# Fitting a minibinder to a flagellar protein

A glycine, lying within a helix and bearing no side chain, is the most distinctive residue of this binding site. It belongs to a flagellar basal-body/hook protein C-terminal domain-containing protein from Gammaproteobacteria.

Target sequence: MALSEIKAIAAQGLDYQRVLLEAAGLNIANANKTVKPGQSVPLYHVSAQNQTFAEMVSGQDSEPQVIAEVASLKSSYSPSDPTADSHGLVWRPDIDTTQQLIDVTRANRAYEANLRIYNAASSMGKSILQLGNN

Starting binder, 65 residues: SDERLRAYIAALKAARRYARDSGVIPDPELRKELVDSLTRNIKRAEAILNGEDPDIEVDLDDFDD

Backbone model:
Amino acid sequence: MALSEIKAIAAQGLDYQRVLLEAAGLNIANANKTVKPGQSVPLYHVSAQNQTFAEMVSGQDSEPQVIAEVASLKSSYSPSDPTADSHGLVWRPDIDTTQQLIDVTRANRAYEANLRIYNAASSMGKSILQLGNN
Amino acid sequence: SDERLRAYIAALKAARRYARDSGVIPDPELRKELVDSLTRNIKRAEAILNGEDPDIEVDLDDFDD
Repeated sequence: MALSEIKAIAAQGLDYQRVLLEAAGLNIANANKTVKPGQSVPLYHVSAQNQTFAEMVSGQDSEPQVIAEVASLKSSYSPSDPTADSHGLVWRPDIDTTQQLIDVTRANRAYEANLRIYNAASSMGKSILQLGNN
Repeated sequence: SDERLRAYIAALKAARRYARDSGVIPDPELRKELVDSLTRNIKRAEAILNGEDPDIEVDLDDFDD
């Protein structure tokens, strides 16, 4: 397998992990937002990428993307909260922030692994070119 | 784009703050490891945003000074 192919595979992995990290981090950032009547909070996820054969041969790759959808809401009774509705309920997105942090941890480790592969392939390519110049 | 990169940086900072402050990771060594790793990722992204050379694995070995 050529070094350029190894770098390209690692770069695709970096891109995928960056999108996963973005989605999980945005969800963590939104987890404590309160929702007023008539408003919503996004829940982010990564699009499933099903690349067709035509897309591969045409060079039109489907890149992973952050997708927003309306988060499910949960309520708690807190009538003294300034964001409470007329029934004393405070509404927040139903986001499991512990699970999001687990996803961040996994994606961040994968990101660093891909980065090590990318950098190692770059270093080997440089060394080969230096030998070939001699 | 710069807008996507800024959103990514903000997302990582939110995750780092949660990892550092939430108590979900009670082991201080594991917590520090994640926080430091996220910080390196943030710094790399910020360097790219600013048109600077991203911090690469080799440069980390030079920080012993």

All structures and binding outcomes here are computed predictions, with no affinity measurements behind them.

The binder meets the helical site around target Gly25 with two helices and the loop between them. Each variant is built from, and compared with, the incumbent, meaning the best design so far. Replaced residues are always the binder's, and the partners they touch are the target's.

## Variant 1

Ala19, in the binder's first helix, rests against target Leu101. What does methionine in place of Ala19 do?

Prediction: It is expected to reduce affinity greatly, so the starting design stays. No reliable binding pose emerges. Methionine suits leucine chemically, but there is probably too little room for its length.

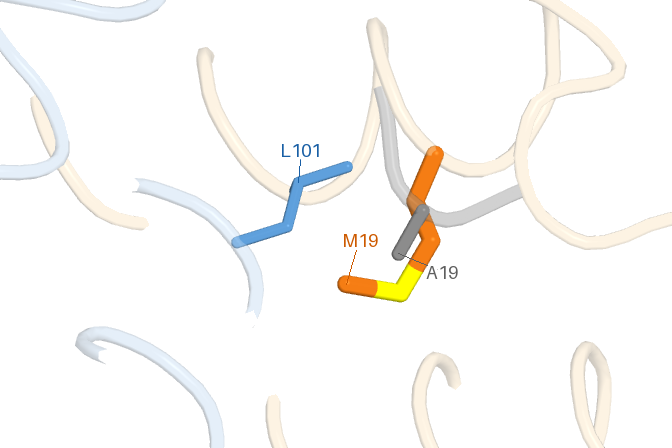
Methionine in place of Ala19 beside target Leu101, with the old side chain gray, the new one orange and the target blue. These views use one predicted model apiece and draw its polar contacts as dashes; a bond that most other predictions lack is treated as absent in the text.

## Variant 2

Binder Ala14 touches Ala29, Ala19 touches Leu101, Arg40 forms a salt bridge with Glu112, and Arg44 lies against Leu115. What follows from tyrosine in place of both Ala14 and Arg40, with valine in place of both Ala19 and Arg44?

Prediction: Expected affinity falls sharply, and the binder's placement becomes uncertain. Crowding at the alanine positions and loss of the salt bridge could both contribute.

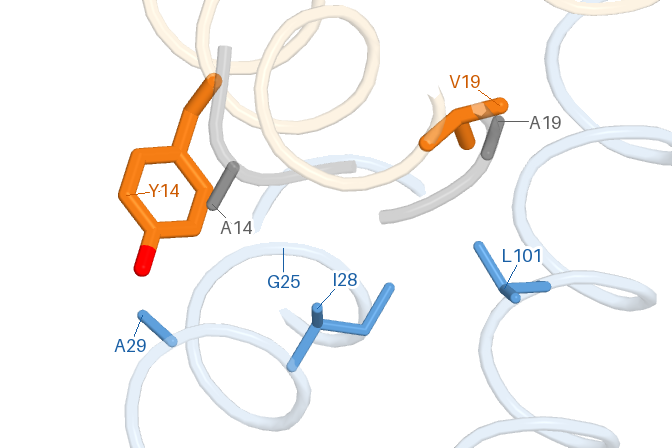
Tyrosine in place of Ala14 and valine in place of Ala19, near target Ala29 and Leu101.

## Variant 3

Binder Tyr18 contacts Ile28, Thr97 and Leu101, hydrogen bonding to Thr97. Ala7 grazes Glu22, Leu34 meets Thr105, and Glu57 has no lasting partner. How about tryptophan in place of Tyr18, asparagine in place of both Ala7 and Leu34, and histidine in place of Glu57?

Prediction: Together they are expected to reduce affinity severely. The new contacts are unresolved, though a larger ring or the loss of a nonpolar leucine might spoil the fit.

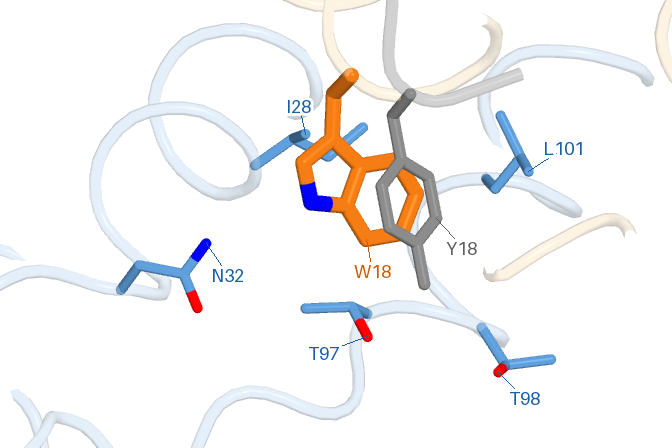
Tryptophan in place of Tyr18, among target Ile28, Thr97 and Leu101.

## Variant 4

Binder Arg4 pairs with Glu22, Tyr8 contacts Arg18 and Leu21, and Val24 contacts Thr98 and Leu101. Asn41 hydrogen bonds to Asn108 and touches Tyr111. What comes of lysine in place of both Arg4 and Tyr8, phenylalanine in place of Val24, and methionine in place of Asn41?

Prediction: A large loss of affinity is expected, with no dependable pose. Methionine cannot reproduce the amide's hydrogen bonding, one of several possible causes.

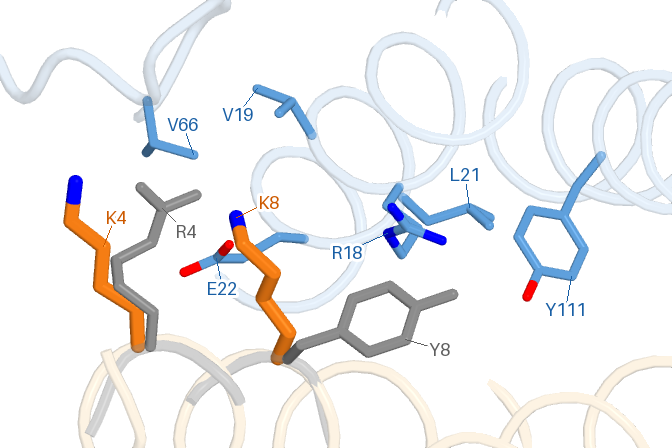
Overlay of lysine in place of Arg4 and Tyr8, near target Arg18, Leu21 and Glu22.

## Variant 5

Ala11, in the first helix, sits against target Glu22 and Gly25. How does methionine in place of Ala11 fare?

Prediction: This replacement is expected to reduce affinity drastically. The complex is poorly defined. Glycine lets a neighbouring helix come very close, and a long side chain here probably forces the helices apart.

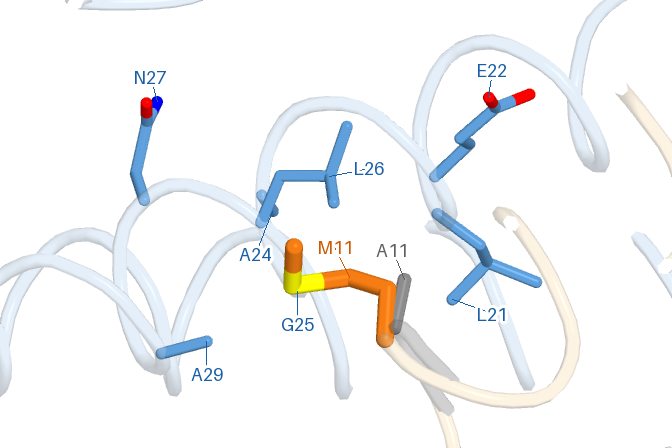
Overlay of methionine in place of Ala11, opposite target Glu22 and Gly25.

## Variant 6

Ile56 lies in a loop beyond the second helix and makes no persistent target contact. What does valine in place of Ile56 do?

Prediction: It is expected to enhance affinity, and this variant becomes the incumbent. Valine has no steady partner either, so the contacts do not explain the gain.

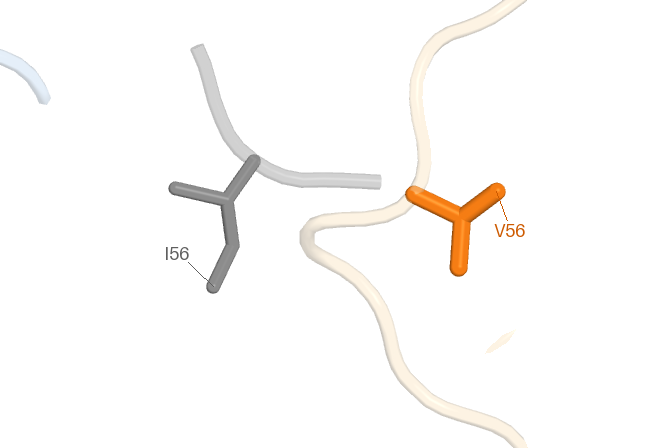
Overlay of valine in place of Ile56, with no target residue near enough to draw.

## Variant 7

Binder Ala7 grazes Glu22, Tyr18 contacts Ile28, Thr97 and Leu101, Val24 meets Thr98 and Leu101, and Asn41 engages Asn108 and Tyr111. What happens with isoleucine in place of both Ala7 and Val24, leucine in place of Tyr18, and glutamine in place of Asn41?

Prediction: The set is expected to enhance affinity, and all four replacements join Val56 in the incumbent. Ile7 now lies against target Leu26. Leu18 keeps the tyrosine's neighbours without its hydrogen bond to Thr97, Ile24 keeps the valine's, and Gln41 still hydrogen bonds to Asn108 and touches Tyr111.

Along the second helix, binder Leu34 trades Thr105 for Val104 and Asn108, Leu38 largely withdraws from those two, and Ser37 settles against Glu112. Better nonpolar packing may explain the gain, but no single replacement can be credited.

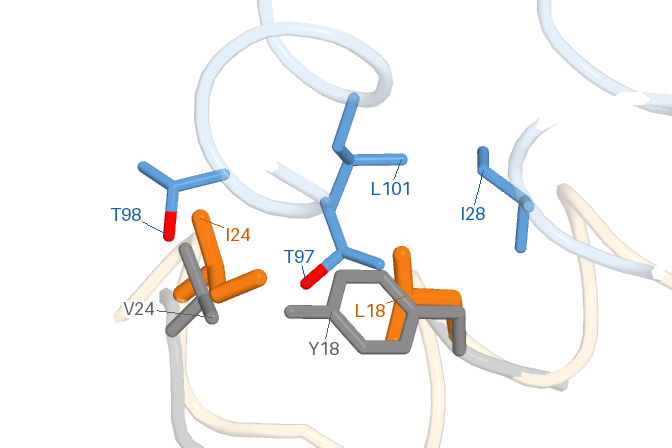
Leucine in place of Tyr18 and isoleucine in place of Val24, with target Ile28, Thr97, Thr98 and Leu101.

## Variant 8

Binder Leu38 now only brushes target Val104 and Asn108. What is the effect of methionine in place of Leu38?

Prediction: Computed affinity drops steeply, and no clear pose remains. Such light contacts hardly explain this. Perhaps the branched leucine helps hold the binder's own helices in position.

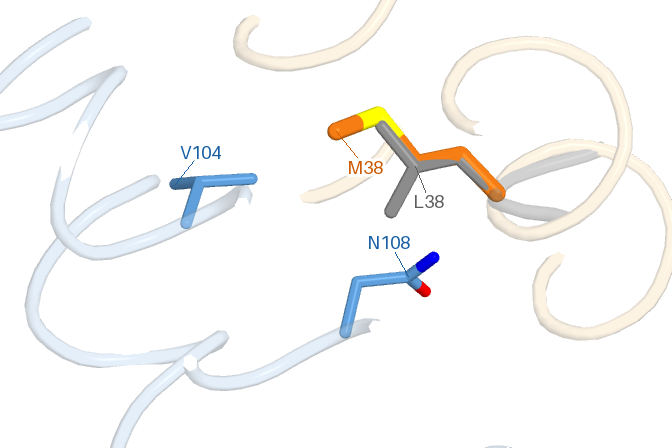
Overlay of methionine in place of Leu38, near target Val104 and Asn108.

## Variant 9

In the first helix, Arg4 pairs with Glu22, Ala11 meets Glu22, Gly25 and Leu26, Ala14 meets Ala29, and Ala15 meets Val104. How about methionine in place of Arg4, threonine in place of Ala11, serine in place of Ala14, and lysine in place of Ala15?

Prediction: These are expected to reduce affinity greatly. The binder cannot be placed reliably, plausibly because a salt bridge disappears while larger, polar groups enter a tight interface.

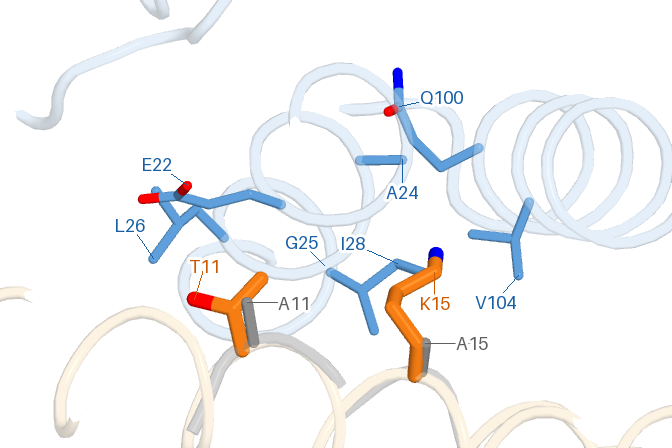
Overlay of lysine in place of Ala15 and threonine in place of Ala11, near target Gly25 and Val104.

## Variant 10

Binder Ile7 touches Leu26, Ala11 faces Gly25, Ala15 meets Val104, and Leu38 skims Val104 and Asn108. What results from threonine in place of Ile7, asparagine in place of Ala11, glycine in place of Ala15, and phenylalanine in place of Leu38?

Prediction: Much weaker binding is expected, with uncertain geometry. Asparagine may crowd target Gly25, and glycine may loosen the binder's helix.

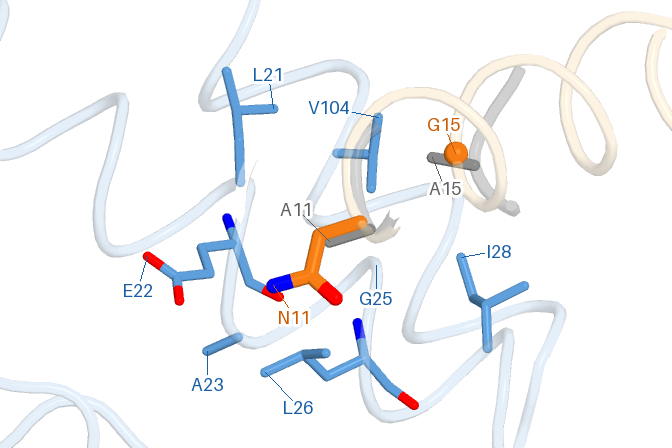
Overlay of asparagine in place of Ala11 and glycine in place of Ala15, near target Gly25 and Val104.

## Variant 11

Binder Ala11 contacts Glu22, Gly25 and Leu26. How does leucine in place of Ala11 compare?

Prediction: Leucine is expected to reduce affinity sharply, and it yields no trustworthy complex. Like methionine, it is nonpolar and comfortable in helices, which points to size as the problem.

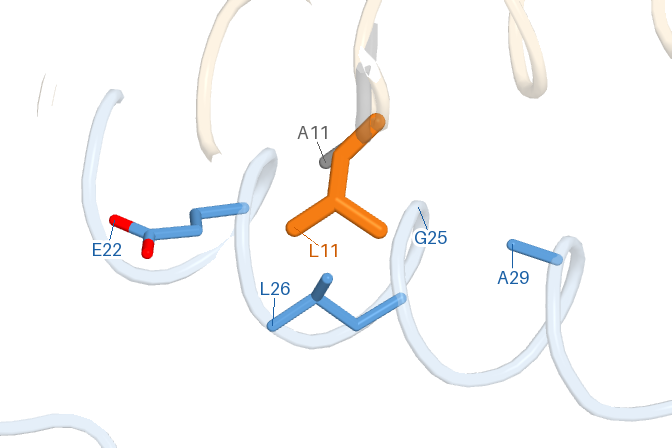
Overlay of leucine in place of Ala11, beside target Glu22, Gly25 and Leu26.

## Variant 12

Binder Leu12 grazes Leu21, Leu30 grazes Arg109, Ile24 contacts Thr98 and Leu101, and Ser37 hydrogen bonds to Asn108 and Glu112. What about threonine in place of Leu12, leucine in place of Ile24, phenylalanine in place of Leu30, and glutamate in place of Ser37?

Prediction: Modelled affinity is far lower. With the pose unresolved, repulsion between the new glutamate and target Glu112 is only one candidate explanation.

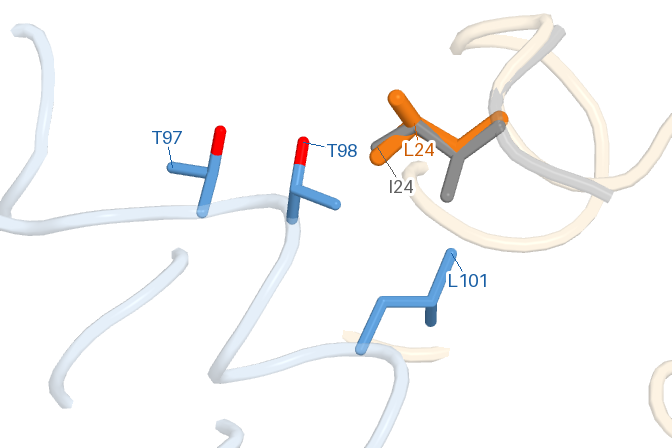
Overlay of leucine in place of Ile24, near target Thr97, Thr98 and Leu101.

## Variant 13

Binder Ala15 rests on target Val104. What does valine in place of Ala15 do?

Prediction: The two extra methyl groups are expected to reduce affinity greatly. No convincing pose is found. Valine branches next to the backbone, so it probably crowds this contact, and it also favors helices less than alanine does.

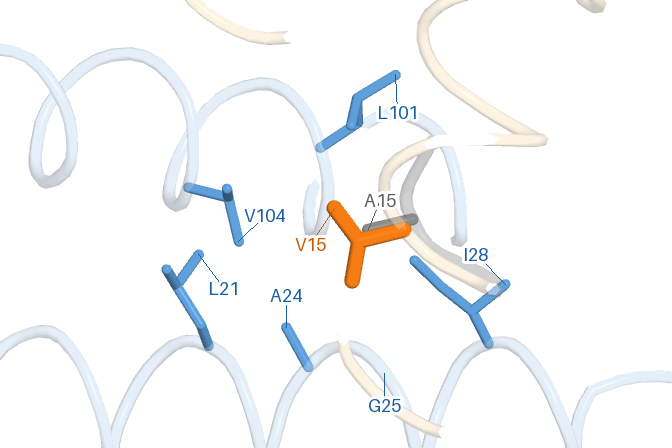
Valine in place of Ala15, among target Gly25, Ile28, Leu101 and Val104.

## Variant 14

Near the start of the first helix, Arg4 forms a salt bridge with target Glu22. What follows from isoleucine in place of Arg4?

Prediction: A steep fall in affinity is expected, and the binding arrangement becomes unclear. Isoleucine cannot pair with a carboxylate, which suggests that the salt bridge helps anchor this end.

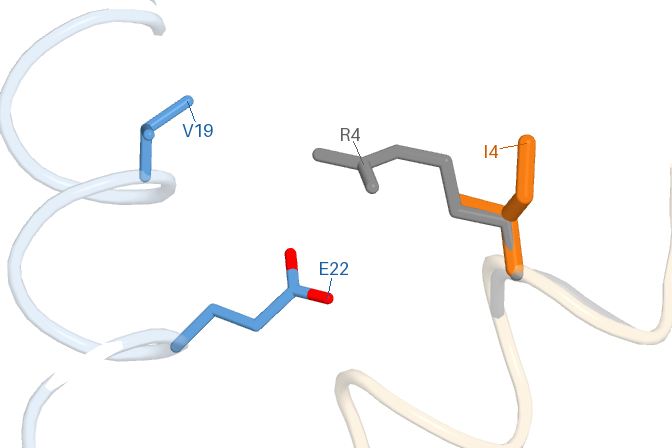
Overlay of isoleucine in place of Arg4, near target Val19 and Glu22.

## Variant 15

Binder Leu12 skims Leu21, Ala15 meets Val104, Leu18 contacts Ile28, Thr97 and Leu101, and Ala19 meets Leu101. How about arginine in place of Leu12, glutamate in place of Ala15, and valine in place of both Leu18 and Ala19?

Prediction: The combination is expected to reduce affinity severely. Its contacts cannot be assigned, but burying a charge against target Val104 would likely be costly.

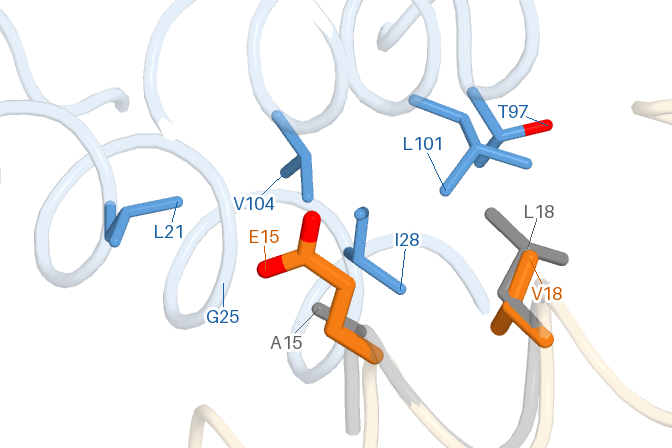
Overlay of glutamate in place of Ala15 and valine in place of Leu18, near target Ile28, Leu101 and Val104.

## Variant 16

Binder Leu18, Ala19 and Ile24 all touch Leu101, while Arg44 lies near the similarly charged target Arg18. What comes of tryptophan in place of Leu18, tyrosine in place of Ala19, valine in place of Ile24, and lysine in place of Arg44?

Prediction: Expected affinity declines greatly, leaving no credible pose. Two large rings may overfill the space around target Leu101.

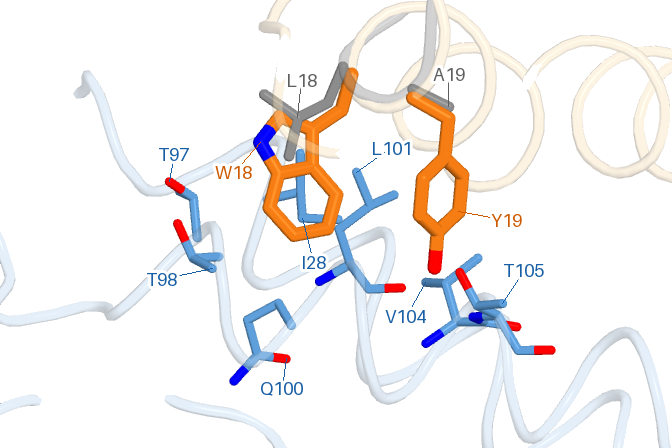
Overlay of tryptophan in place of Leu18 and tyrosine in place of Ala19, near target Ile28, Thr97 and Leu101.

## Variant 17

Binder Ala14 touches Ala29, Ala15 touches Val104, Leu38 brushes Val104 and Asn108, and Gln41 engages Asn108 and Tyr111. What happens with methionine in place of Ala14, leucine in place of both Ala15 and Gln41, and isoleucine in place of Leu38?

Prediction: They are expected to reduce affinity drastically, and the pose is in doubt. Added bulk and the loss of glutamine's hydrogen bond are plausible causes.

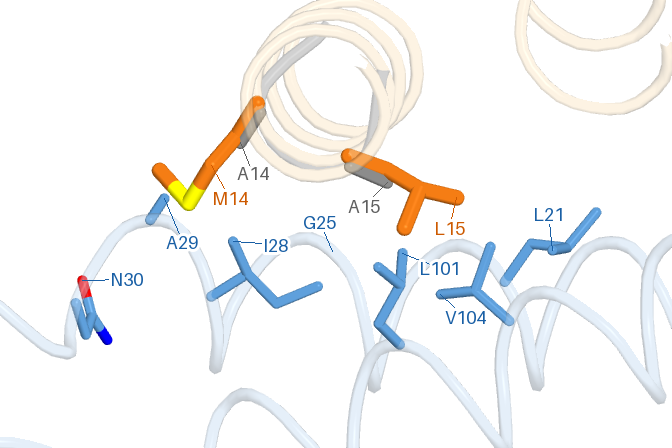
Overlay of leucine in place of Ala15 and methionine in place of Ala14, near target Ala29 and Val104.

## Variant 18

Binder Tyr8 now contacts Arg18 and Glu22, Leu12 grazes Leu21, and Leu18 and Ala19 share Leu101. What about leucine in place of Tyr8, arginine in place of Leu12, glutamate in place of Leu18, and asparagine in place of Ala19?

Prediction: Far weaker binding is expected, without a settled pose. Polar groups probably gain too little beside target Ile28 and Leu101 to repay shedding their water.

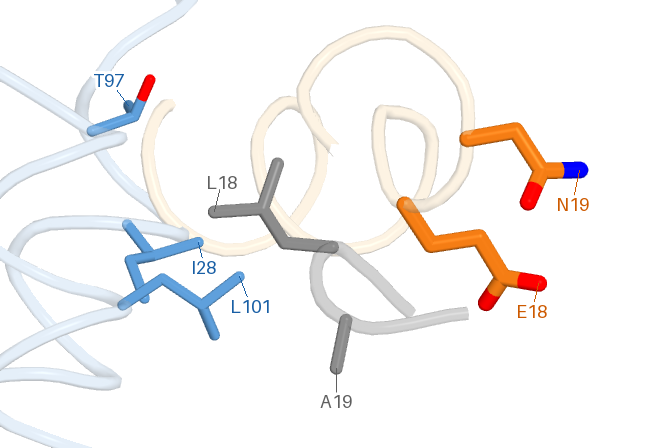
Overlay of glutamate in place of Leu18 and asparagine in place of Ala19, near target Ile28, Thr97 and Leu101.

## Variant 19

Ile25, in the loop between the binder's helices, leans on target Leu101. What does leucine in place of Ile25 do?

Prediction: Affinity is expected to stay about the same, and the incumbent keeps Ile25. Leucine also contacts Leu101, presumably offering a similar nonpolar surface.

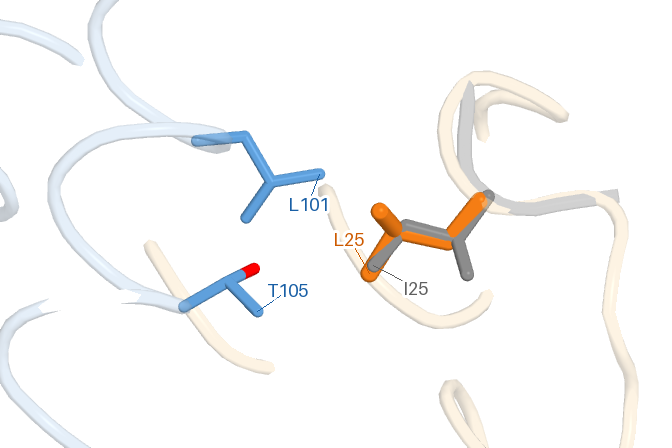
Leucine in place of Ile25, beside target Leu101 and Thr105.

## The resulting design

The best design is variant 7, which differs from the start by Ile7, Leu18, Ile24, Gln41 and Val56. Together these are expected to enhance affinity greatly, and the interface is modelled with confidence.

Final sequence: SDERLRIYIAALKAARRLARDSGIIPDPELRKELVDSLTRQIKRAEAILNGEDPDVEVDLDDFDD

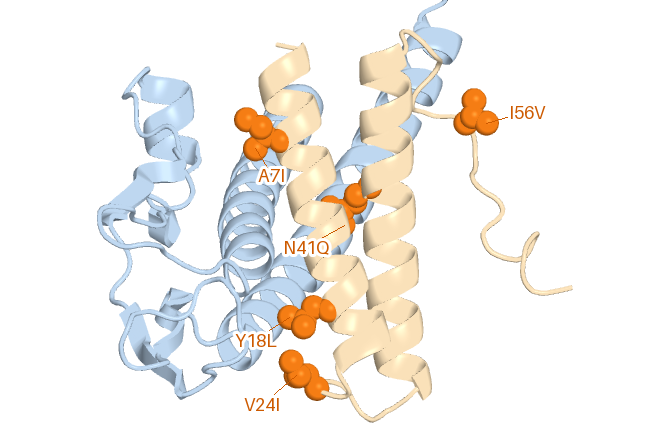
The final complex, with the target pale blue, the binder pale orange and side chains that differ from the start as orange spheres.

## What this target wants

The predictions favor a helix with a face of small residues: binder Ala11 against target Gly25, Ala15 against Val104, and Ala19 against Leu101. Every lone enlargement tried at these positions greatly lowers predicted affinity. Binder Ala14 may be similar, but it changes only alongside other residues.

Around that face, the favored design uses medium-sized nonpolar side chains, with binder Ile7 on target Leu26 and binder Leu18, Ile24 and Ile25 around target Leu101. Leucine serves about equally at position 25. In the second helix, binder Leu34 covers target Val104, and leucine is strongly preferred to methionine at position 38.

Polar partners complete the modelled interface. Binder Arg4 pairs with target Glu22 and binder Arg40 with target Glu112, while binder Ser37 and Gln41 hydrogen bond to target Asn108. Of these, only Arg4 is tested alone.

The predictions most clearly disfavor added bulk at binder positions 11, 15 and 19, and an uncharged replacement such as isoleucine at position 4. Less directly, they argue against putting charged or polar groups against the target's nonpolar patch of Ile28, Leu101 and Val104.